# Editing a nanobody against a CopY family regulator

The target, a CopY family transcriptional regulator from Planctomycetota (possibly just one domain of it): MARKKSSNAKGTLPPAELDVLACIWKQGPTTARQIRQMMLKYRPMAHGSVVTLLTRLEHKNYVTREKGPVGKAFIYKCKDKPEVVHKKLVKDMLTRVFNGNVNAMINTVRSAAR

The starting binder, a 125-residue nanobody: EVQLQASGGGFVQPGGSLRLSCAASGYGANAPVMGWFRQAPGKEREFVSAIDNLIGETTYYADSVKGRFTISRDNSKNTVYLQMNSLRAEDTATYYCAPLVLLGGGIFYANKDYWGQGTQVTVSS

This is the structural model for those sequences.
Amino acid sequence: MARKKSSNAKGTLPPAELDVLACIWKQGPTTARQIRQMMLKYRPMAHGSVVTLLTRLEHKNYVTREKGPVGKAFIYKCKDKPEVVHKKLVKDMLTRVFNGNVNAMINTVRSAAR
Amino acid sequence: EVQLQASGGGFVQPGGSLRLSCAASGYGANAPVMGWFRQAPGKEREFVSAIDNLIGETTYYADSVKGRFTISRDNSKNTVYLQMNSLRAEDTATYYCAPLVLLGGGIFYANKDYWGQGTQVTVSS
């Protein structure tokens, strides 16, 4: 398989990876099992699939993991404060979709929120 | 990051009651799994109670508090409560609330970075 993006640069966030990361934003430090349960109604998946997504997020430097105090489960947490990632996502959309036009983006946000 | 405010502690006689509150704000304010730990001077922090709202609602209690303490949640206020009845001297401790990780087998973990200042409960005649 071709070489993936460098671990020094944060990669893009496919929808499934974003959903997993948002679970960590919601719960704080947590396990793959808790993430799976949080996603059950809108993105059901096997436990191994959640672990795969977490591994991708770790490789992309969005999350870190540590062994829990009992030594059985990894506990995942965000590497950066959520606002860092939020700003990156917003900047990407502003640049790519709105050509840097802040007012156009703000107007779209207000319209979509209604 | 989560802003946790535990409150409702105080001085009470044995057999009395107190109701603790844990209000959360910011990122993680709606954490589905929340709970309480306590720490007496010179002792390790110990688990007290948890509420797990991932699917329905499941509550957990340490054996030392079962039948005396009741955990509950008001999601509209992002607030978790601990009703403590029939208080005993051994319940004297600082009580902390935090988002919790369920590790299985009734074991709960709280990342120490999420421990607020807590609220003091003192039970003495």

The site took in the target's helical residues K26, Q27, Q34, Q37 and M38, strand residues E66, I75 and K77, and loop residues including P29 and P69. Numbering is sequential along each chain, with no antibody scheme applied.

Every structure and outcome here was computed, and none was measured. Each mutant was made from the working design, meaning the best one so far, and compared with it.

## CDR1 and the neighbouring loops

The first mutant combined A31->S and V33->N in CDR1. A31 had rested against the target's Q27, and V33 had hydrogen-bonded to that glutamine through its backbone. The pair ranked worse, and no reliable pose emerged. Two polar replacements may have unsettled a snug, nonpolar stretch of loop, though their effects could not be separated here.

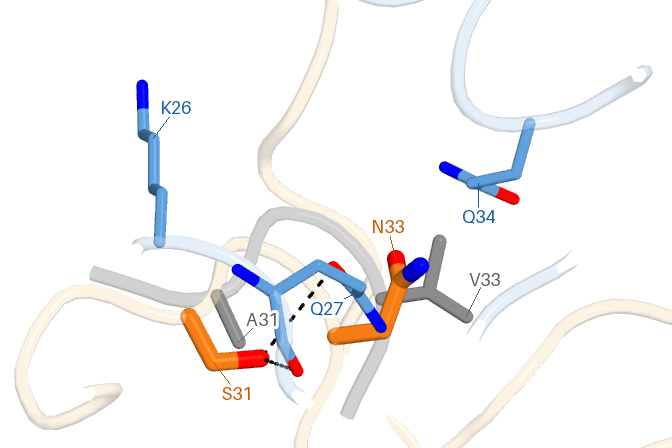
A31->S and V33->N near the target's K26, Q27 and Q34, with old side chains gray, new ones orange and target residues blue. The close-ups each come from a single predicted structure, whose polar contacts are dashed; some don't hold up in repeat predictions, and the text doesn't count them.

Next came N30->T in CDR1 with L103->M in CDR3. N30 had only grazed the target's K26, while L103 had lain against its P69 and V70. The ranking hardly moved, so neither edit was kept. T30 still grazed K26, M103 merely brushed the target's G68, V70, A73 and I75, and the binder's I107 lost its hold on V70. Flexible methionine seemed to settle against this loop less firmly than leucine.

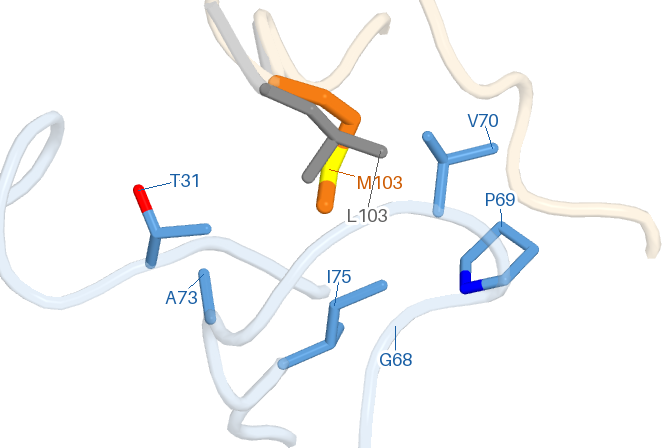
L103->M beside the target's P69, V70 and I75.

L54->D, Y109->F and N111->R went in together. L54, in CDR2, had leaned on the target's Q37 and M38. In CDR3, Y109 had covered the target's P69 and I75, and N111 had met its P29. This mutant ranked far worse and could not be placed with confidence. Putting charges against methionine and proline was a plausible cost, but the lost tyrosine hydroxyl might also have mattered.

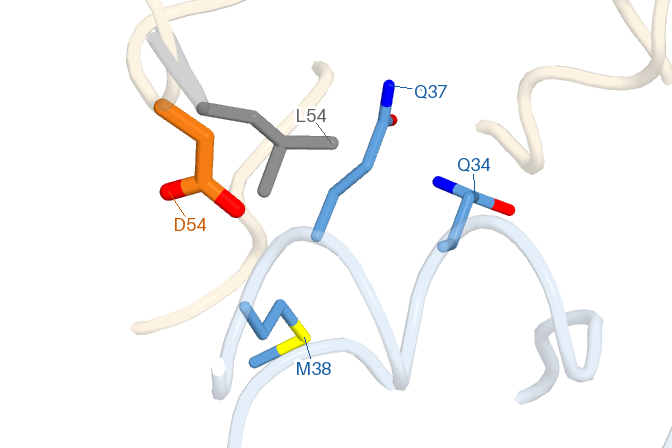
L54->D, overlaid on the working design's pose, near the target's Q34, Q37 and M38.

A31->S was then tried alone, on the alanine that sat against the target's Q27. It ranked worse, again with an uncertain pose, so the serine was enough to cause a setback without V33->N. A hydroxyl in a close-fitting spot needs a hydrogen-bond partner, and this one may have lacked it.

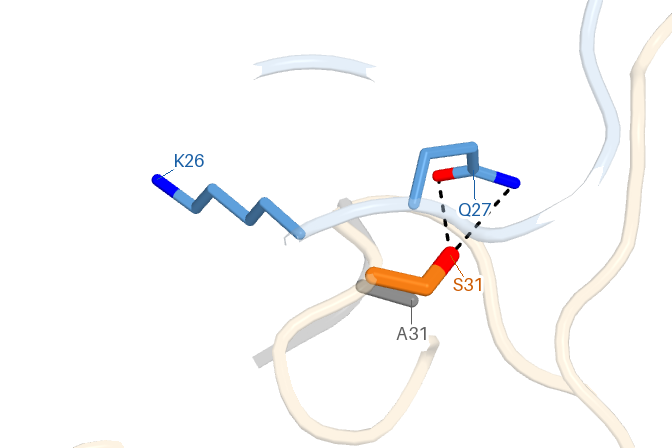
A31->S next to the target's K26 and Q27.

Another CDR1 mutant paired G28->R with A31->N. The glycine had lightly touched the target's W25 and K26, and the alanine had contacted its Q27. The result ranked far worse, with no dependable binding geometry. Asparagine could have crowded Q27, or arginine could have been unwelcome near the positively charged K26.

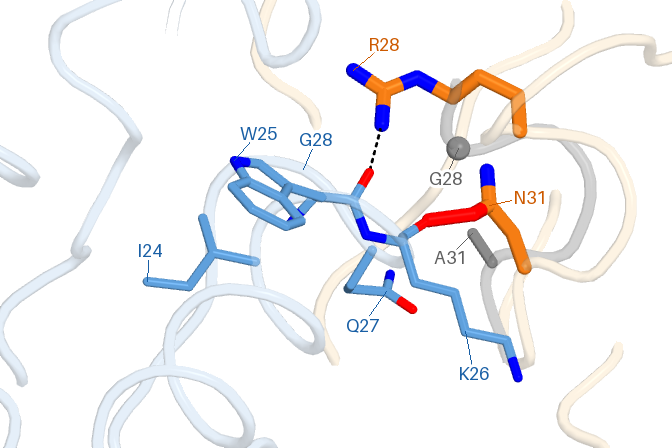
G28->R and A31->N by the target's W25, K26 and Q27.

## CDR3 and CDR2 around the target's Q34

L100->F and V101->R changed adjacent CDR3 residues. The backbone of L100 had hydrogen-bonded to the target's Q27 and Q34, while V101 had skimmed its P29, T30, T31 and Q34. Together they ranked far worse, and the prediction settled on no convincing pose. I suspect the added bulk kept the CDR3 backbone from approaching the glutamines.

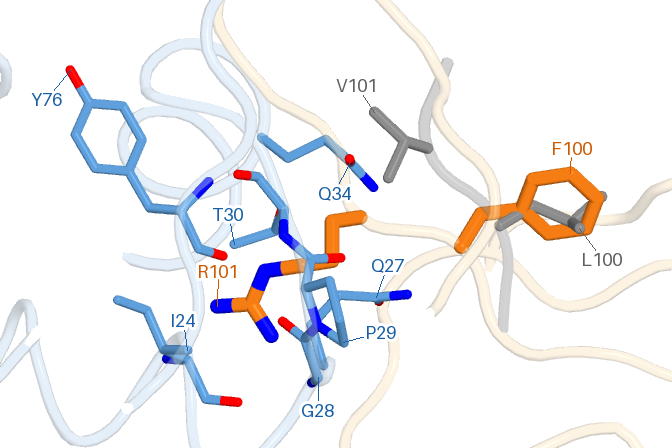
L100->F and V101->R, overlaid on the working design's pose, near the target's Q27, P29, T30 and Q34.

L54->D returned, this time with P99->S. The leucine had lain against the target's Q37 and M38, and the CDR3 proline had made only glancing contact with its Q27. This combination ranked worse and left the pose unresolved. Both mutants carrying D54 had now lost ground, consistent with a carboxylate being a poor neighbour for M38. Removing the proline could also have loosened CDR3.

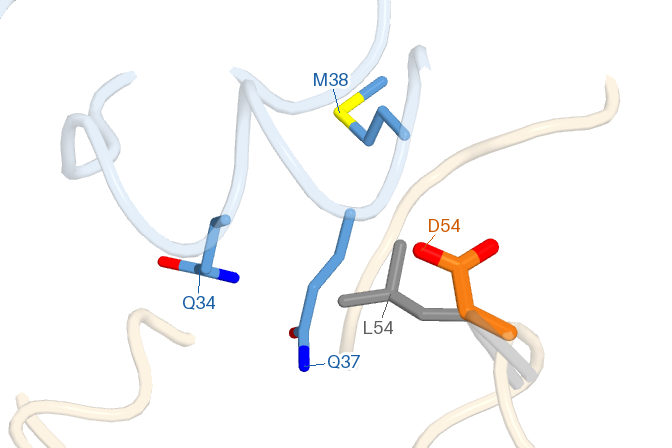
L54->D, overlaid on the working design's pose, with the target's Q34, Q37 and M38.

## The edge of CDR1 and the target's strands

N30->T was tested by itself, at the position that just reached the target's K26. It ranked better and became the working design. T30 touched K26 as lightly as before, so the contacts did not explain the gain, although a beta-branched residue might have steadied the loop. In hindsight, L103->M had probably cancelled this benefit in the earlier pairing.

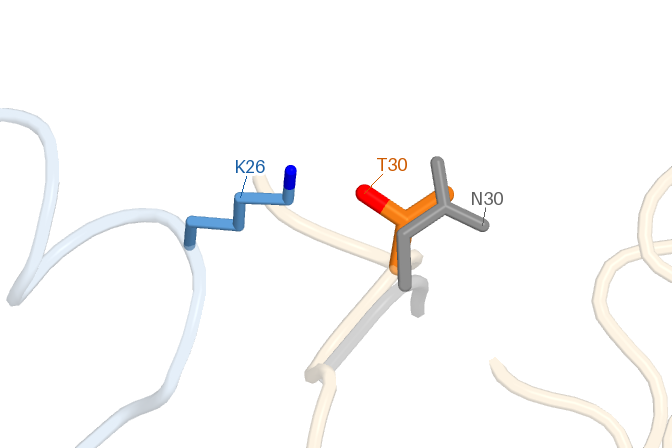
N30->T near the target's K26.

G28->N, L100->T and N111->L followed as a set. G28 had brushed the target's W25 and K26, L100 had made a backbone hydrogen bond to its Q27, and N111 had rested on its P29. The mutant ranked better, and all three edits were carried forward.

N28 hydrogen-bonded to the backbone of the target's Q27, and T100 kept its own backbone bond to that residue. L111 extended beyond P29 to the target's E66 and I75. Leucine suits a surface made of proline, isoleucine and the carbon stem of glutamate, which made it an attractive explanation, though it was never isolated.

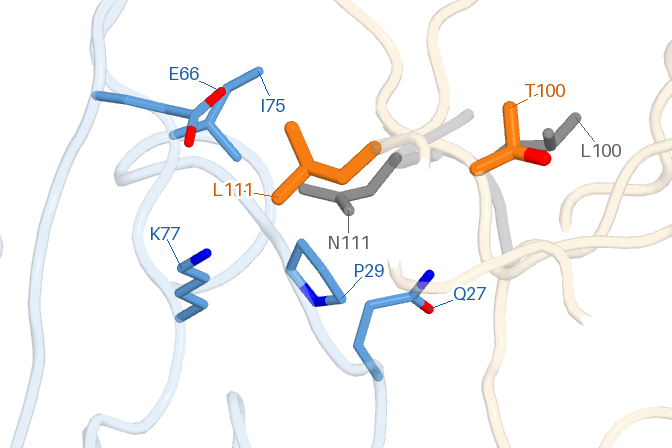
N111->L and L100->T among the target's Q27, P29, E66, I75 and K77.

N28->G then removed the side chain that had bonded to the backbone of the target's Q27. The mutant ranked about the same, and N28 stayed. Glycine formed a backbone-to-backbone hydrogen bond with the target's W25 instead, while the binder's T100 gained a backbone bond to Q34 and L54 lost contact with it. Asparagine thus looked dispensable, pointing to the CDR3 edits as the likelier source of the previous gain.

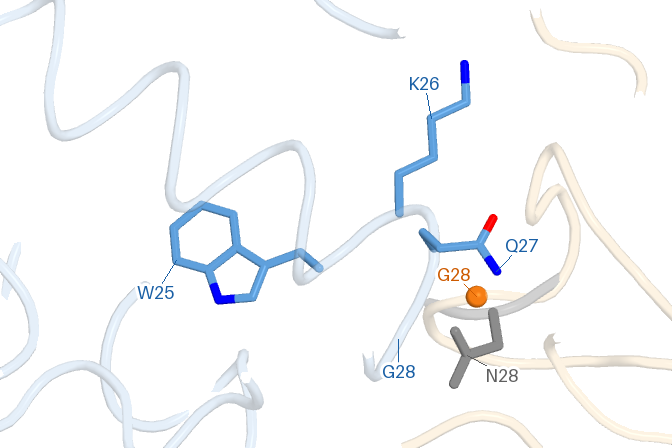
N28->G alongside the target's W25, K26 and Q27.

A29->S in CDR1 and G56->E in CDR2 altered residues with no consistent target contact. The pair ranked better and joined the working design. Neither new side chain made steady contact either. Elsewhere, the binder's V33 settled against the target's Q27, T100 gained a backbone bond to Q34, and P32 moved off M38. The benefit was presumably indirect, perhaps through loop shape or overall charge.

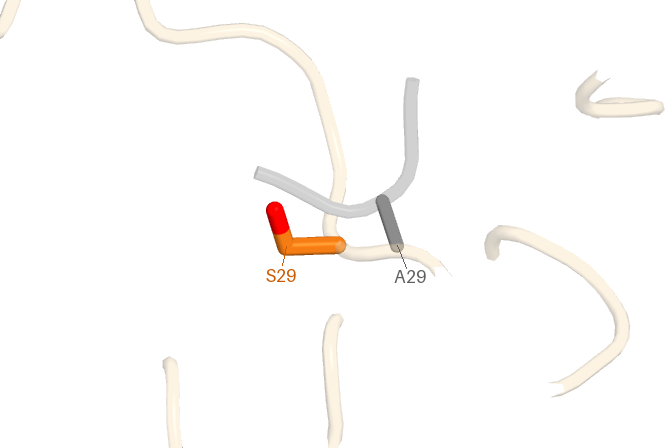
A29->S, with no target residue close enough to be drawn.

## The patches around the target's Q27, P29 and P69

The next mutant carried V33->A, L103->I and Y109->F. V33 had both nestled against the target's Q27 and bonded to it through the backbone. L103 had touched the target's P69, and Y109 its P69 and I75. Conservative as the edits looked, the mutant ranked far worse and had no trustworthy pose. Shape may have mattered as much as hydrophobicity. F109 had now appeared in two large setbacks, but never alone.

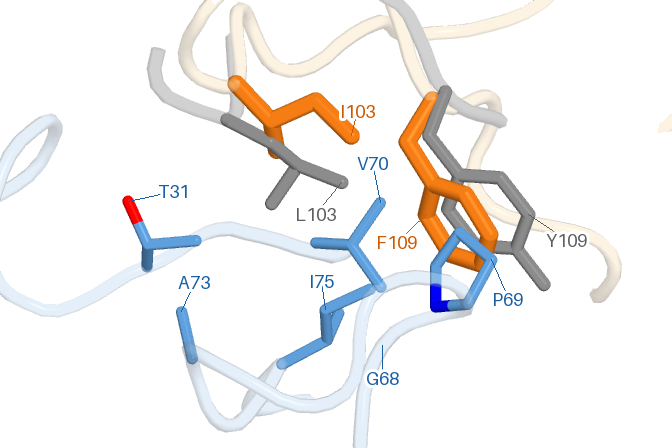
L103->I and Y109->F, overlaid on the working design's pose, near the target's P69, V70 and I75.

P32->M and P99->T replaced a proline in each of CDR1 and CDR3. P32 had fitted against the target's K26 and Q27, whereas P99 had only skirted its Q27 and P29. This ranked far worse, with the binder's placement left uncertain. Proline restricts the backbone, so losing both may have relaxed the loops that presented the binder's hydrogen-bonding groups.

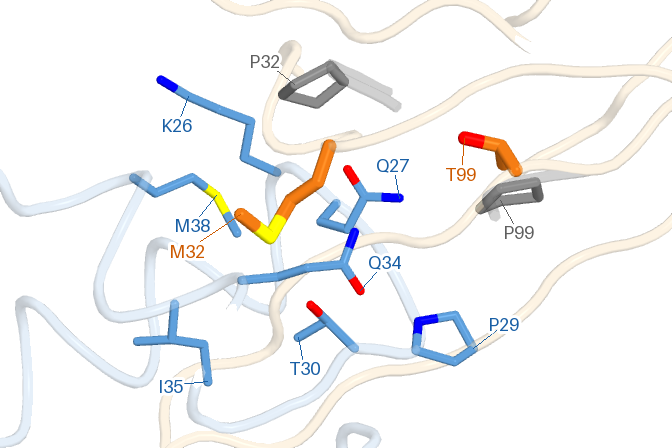
P32->M and P99->T, overlaid on the working design's pose, near the target's K26, Q27, P29 and M38.

T100->P, L111->I and Y114->F all fell in CDR3. T100 had made a backbone hydrogen bond to the target's Q34, L111 had spanned its P29, E66 and I75, and Y114 had leaned on P29. The trio ranked far worse.

P100 only grazed Q27 and Q34. I111 kept P29 and I75 but lost E66, and F114 touched P29 and the target's K77. New contacts elsewhere, including the binder's V101 against the target's T30, did not compensate. Proline has no backbone NH to donate, making the vanished hydrogen bond a reasonable suspect.

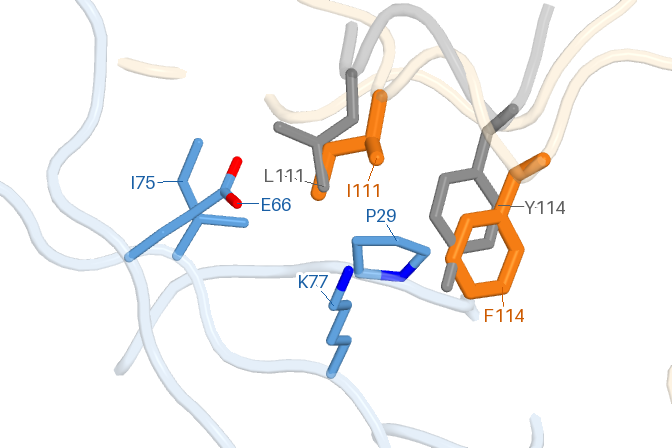
L111->I and Y114->F against the target's P29, E66, I75 and K77.

P32->S, V33->L and L102->N came next. P32 had sat against the target's K26 and Q27, V33 had both touched and bonded to Q27, and L102 had just reached the target's Q34. The outcome was a far worse ranking.

S32 hydrogen-bonded to Q27 through backbone and side chain, L33 kept its backbone bond, and the binder's A31 gained one to K26. N102 remained marginal. However, positions 32 and 33 both lost their close packing, and L54 left Q34. Extra hydrogen bonds apparently could not replace a snug fit.

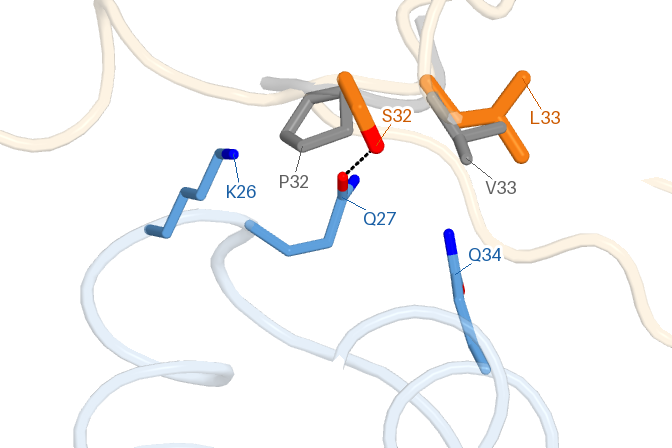
P32->S and V33->L by the target's K26, Q27 and Q34.

## The helical face from K26 to M38

L54->A was paired with T100->V. L54 had covered the target's Q34, Q37 and M38, and T100 had bonded to Q34 through its backbone. The ranking was essentially level, and the working design stood. A54 retained only M38, while V100 made backbone bonds to both Q27 and Q34. The binder's V101 and L102 closed in on the target's P29 and Q34 respectively, and L111 lost E66. Either both edits were tolerated or their effects offset each other.

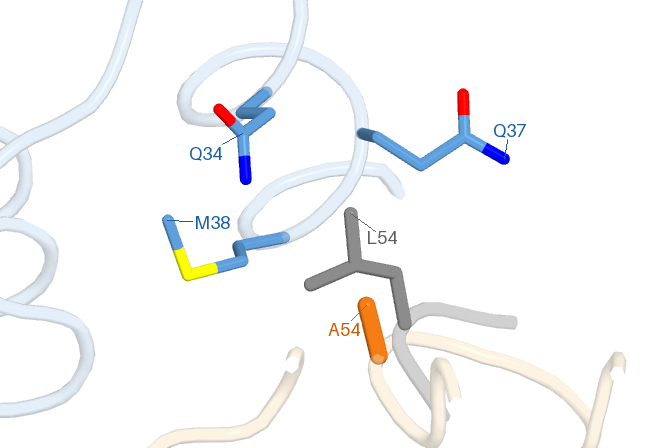
L54->A facing the target's Q34, Q37 and M38.

P99->Y was a lone edit to the proline that faintly touched the target's Q27 and P29. It ranked worse. Tyrosine only brushed Q27, even as the binder's N28 gained bonds to the backbone of the target's W25 and K26, and Y27 met its P82. With so little direct contact, the proline had probably served to shape CDR3, which also fitted the setbacks involving serine and threonine here.

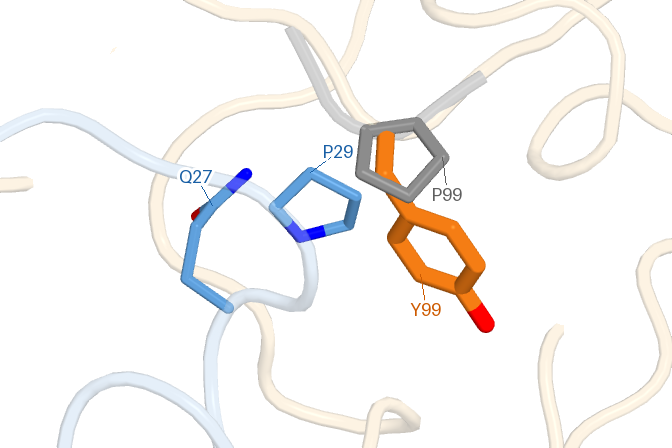
P99->Y near the target's Q27 and P29.

P32->G was combined with T100->V. P32 had pressed against the target's K26 and Q27, and T100 had held a backbone bond to its Q34. This mutant ranked worse. Glycine made only slight contact, and V100 bonded to Q27 instead. The binder's A31 came away from Q27, and L54 traded Q34 and Q37 for K26. Since V100 had appeared in a neutral mutant, losing the proline ring was the likelier cause.

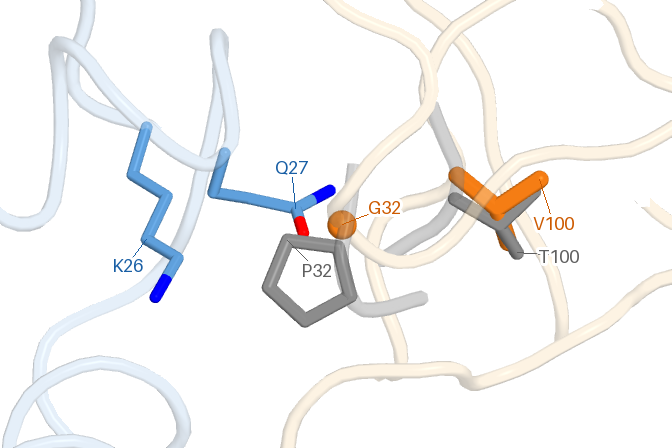
P32->G and T100->V near the target's K26 and Q27.

## The whole interface

The best design carried G28->N, A29->S, N30->T, G56->E, L100->T and N111->L. It ranked far better than the start, with a moderately confident predicted interface.

Its sequence: EVQLQASGGGFVQPGGSLRLSCAASGYNSTAPVMGWFRQAPGKEREFVSAIDNLIEETTYYADSVKGRFTISRDNSKNTVYLQMNSLRAEDTATYYCAPTVLLGGGIFYALKDYWGQGTQVTVSS

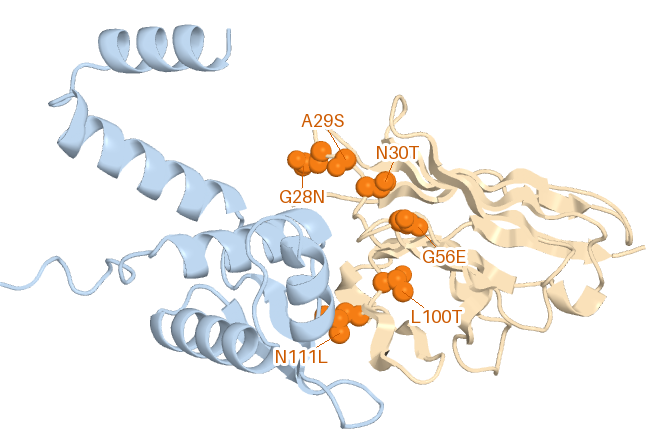
The final complex, with the target pale blue, the binder pale orange and side chains that differ from the start as orange spheres.

On the target's helical face, the predictions favored compact, nonpolar residues around K26 and Q27: the binder's A31, P32 and V33. Position 100 hydrogen-bonded through its backbone whether it was leucine, threonine or valine, and the proline before it seemed to support the loop. Against the target's M38, position 54 did best as a nonpolar residue, with leucine retained and alanine apparently tolerated.

On the strands and loops, the predictions favored hydrophobic cover from CDR3. The binder's L111 spanned the target's P29, E66 and I75, with Y114 on P29, V101 on I75, L103 on P69, and Y109 across P69 and I75.

The clearest edits to avoid were A31->S and P99->Y, each of which ranked worse alone. Evidence from combined edits also argued against replacing P32, putting aspartate at 54, placing proline or phenylalanine at 100, and introducing arginine at 28, 101 or 111. Overall, the predictions favored preserving the close fit and loop shape over simply adding hydrogen bonds.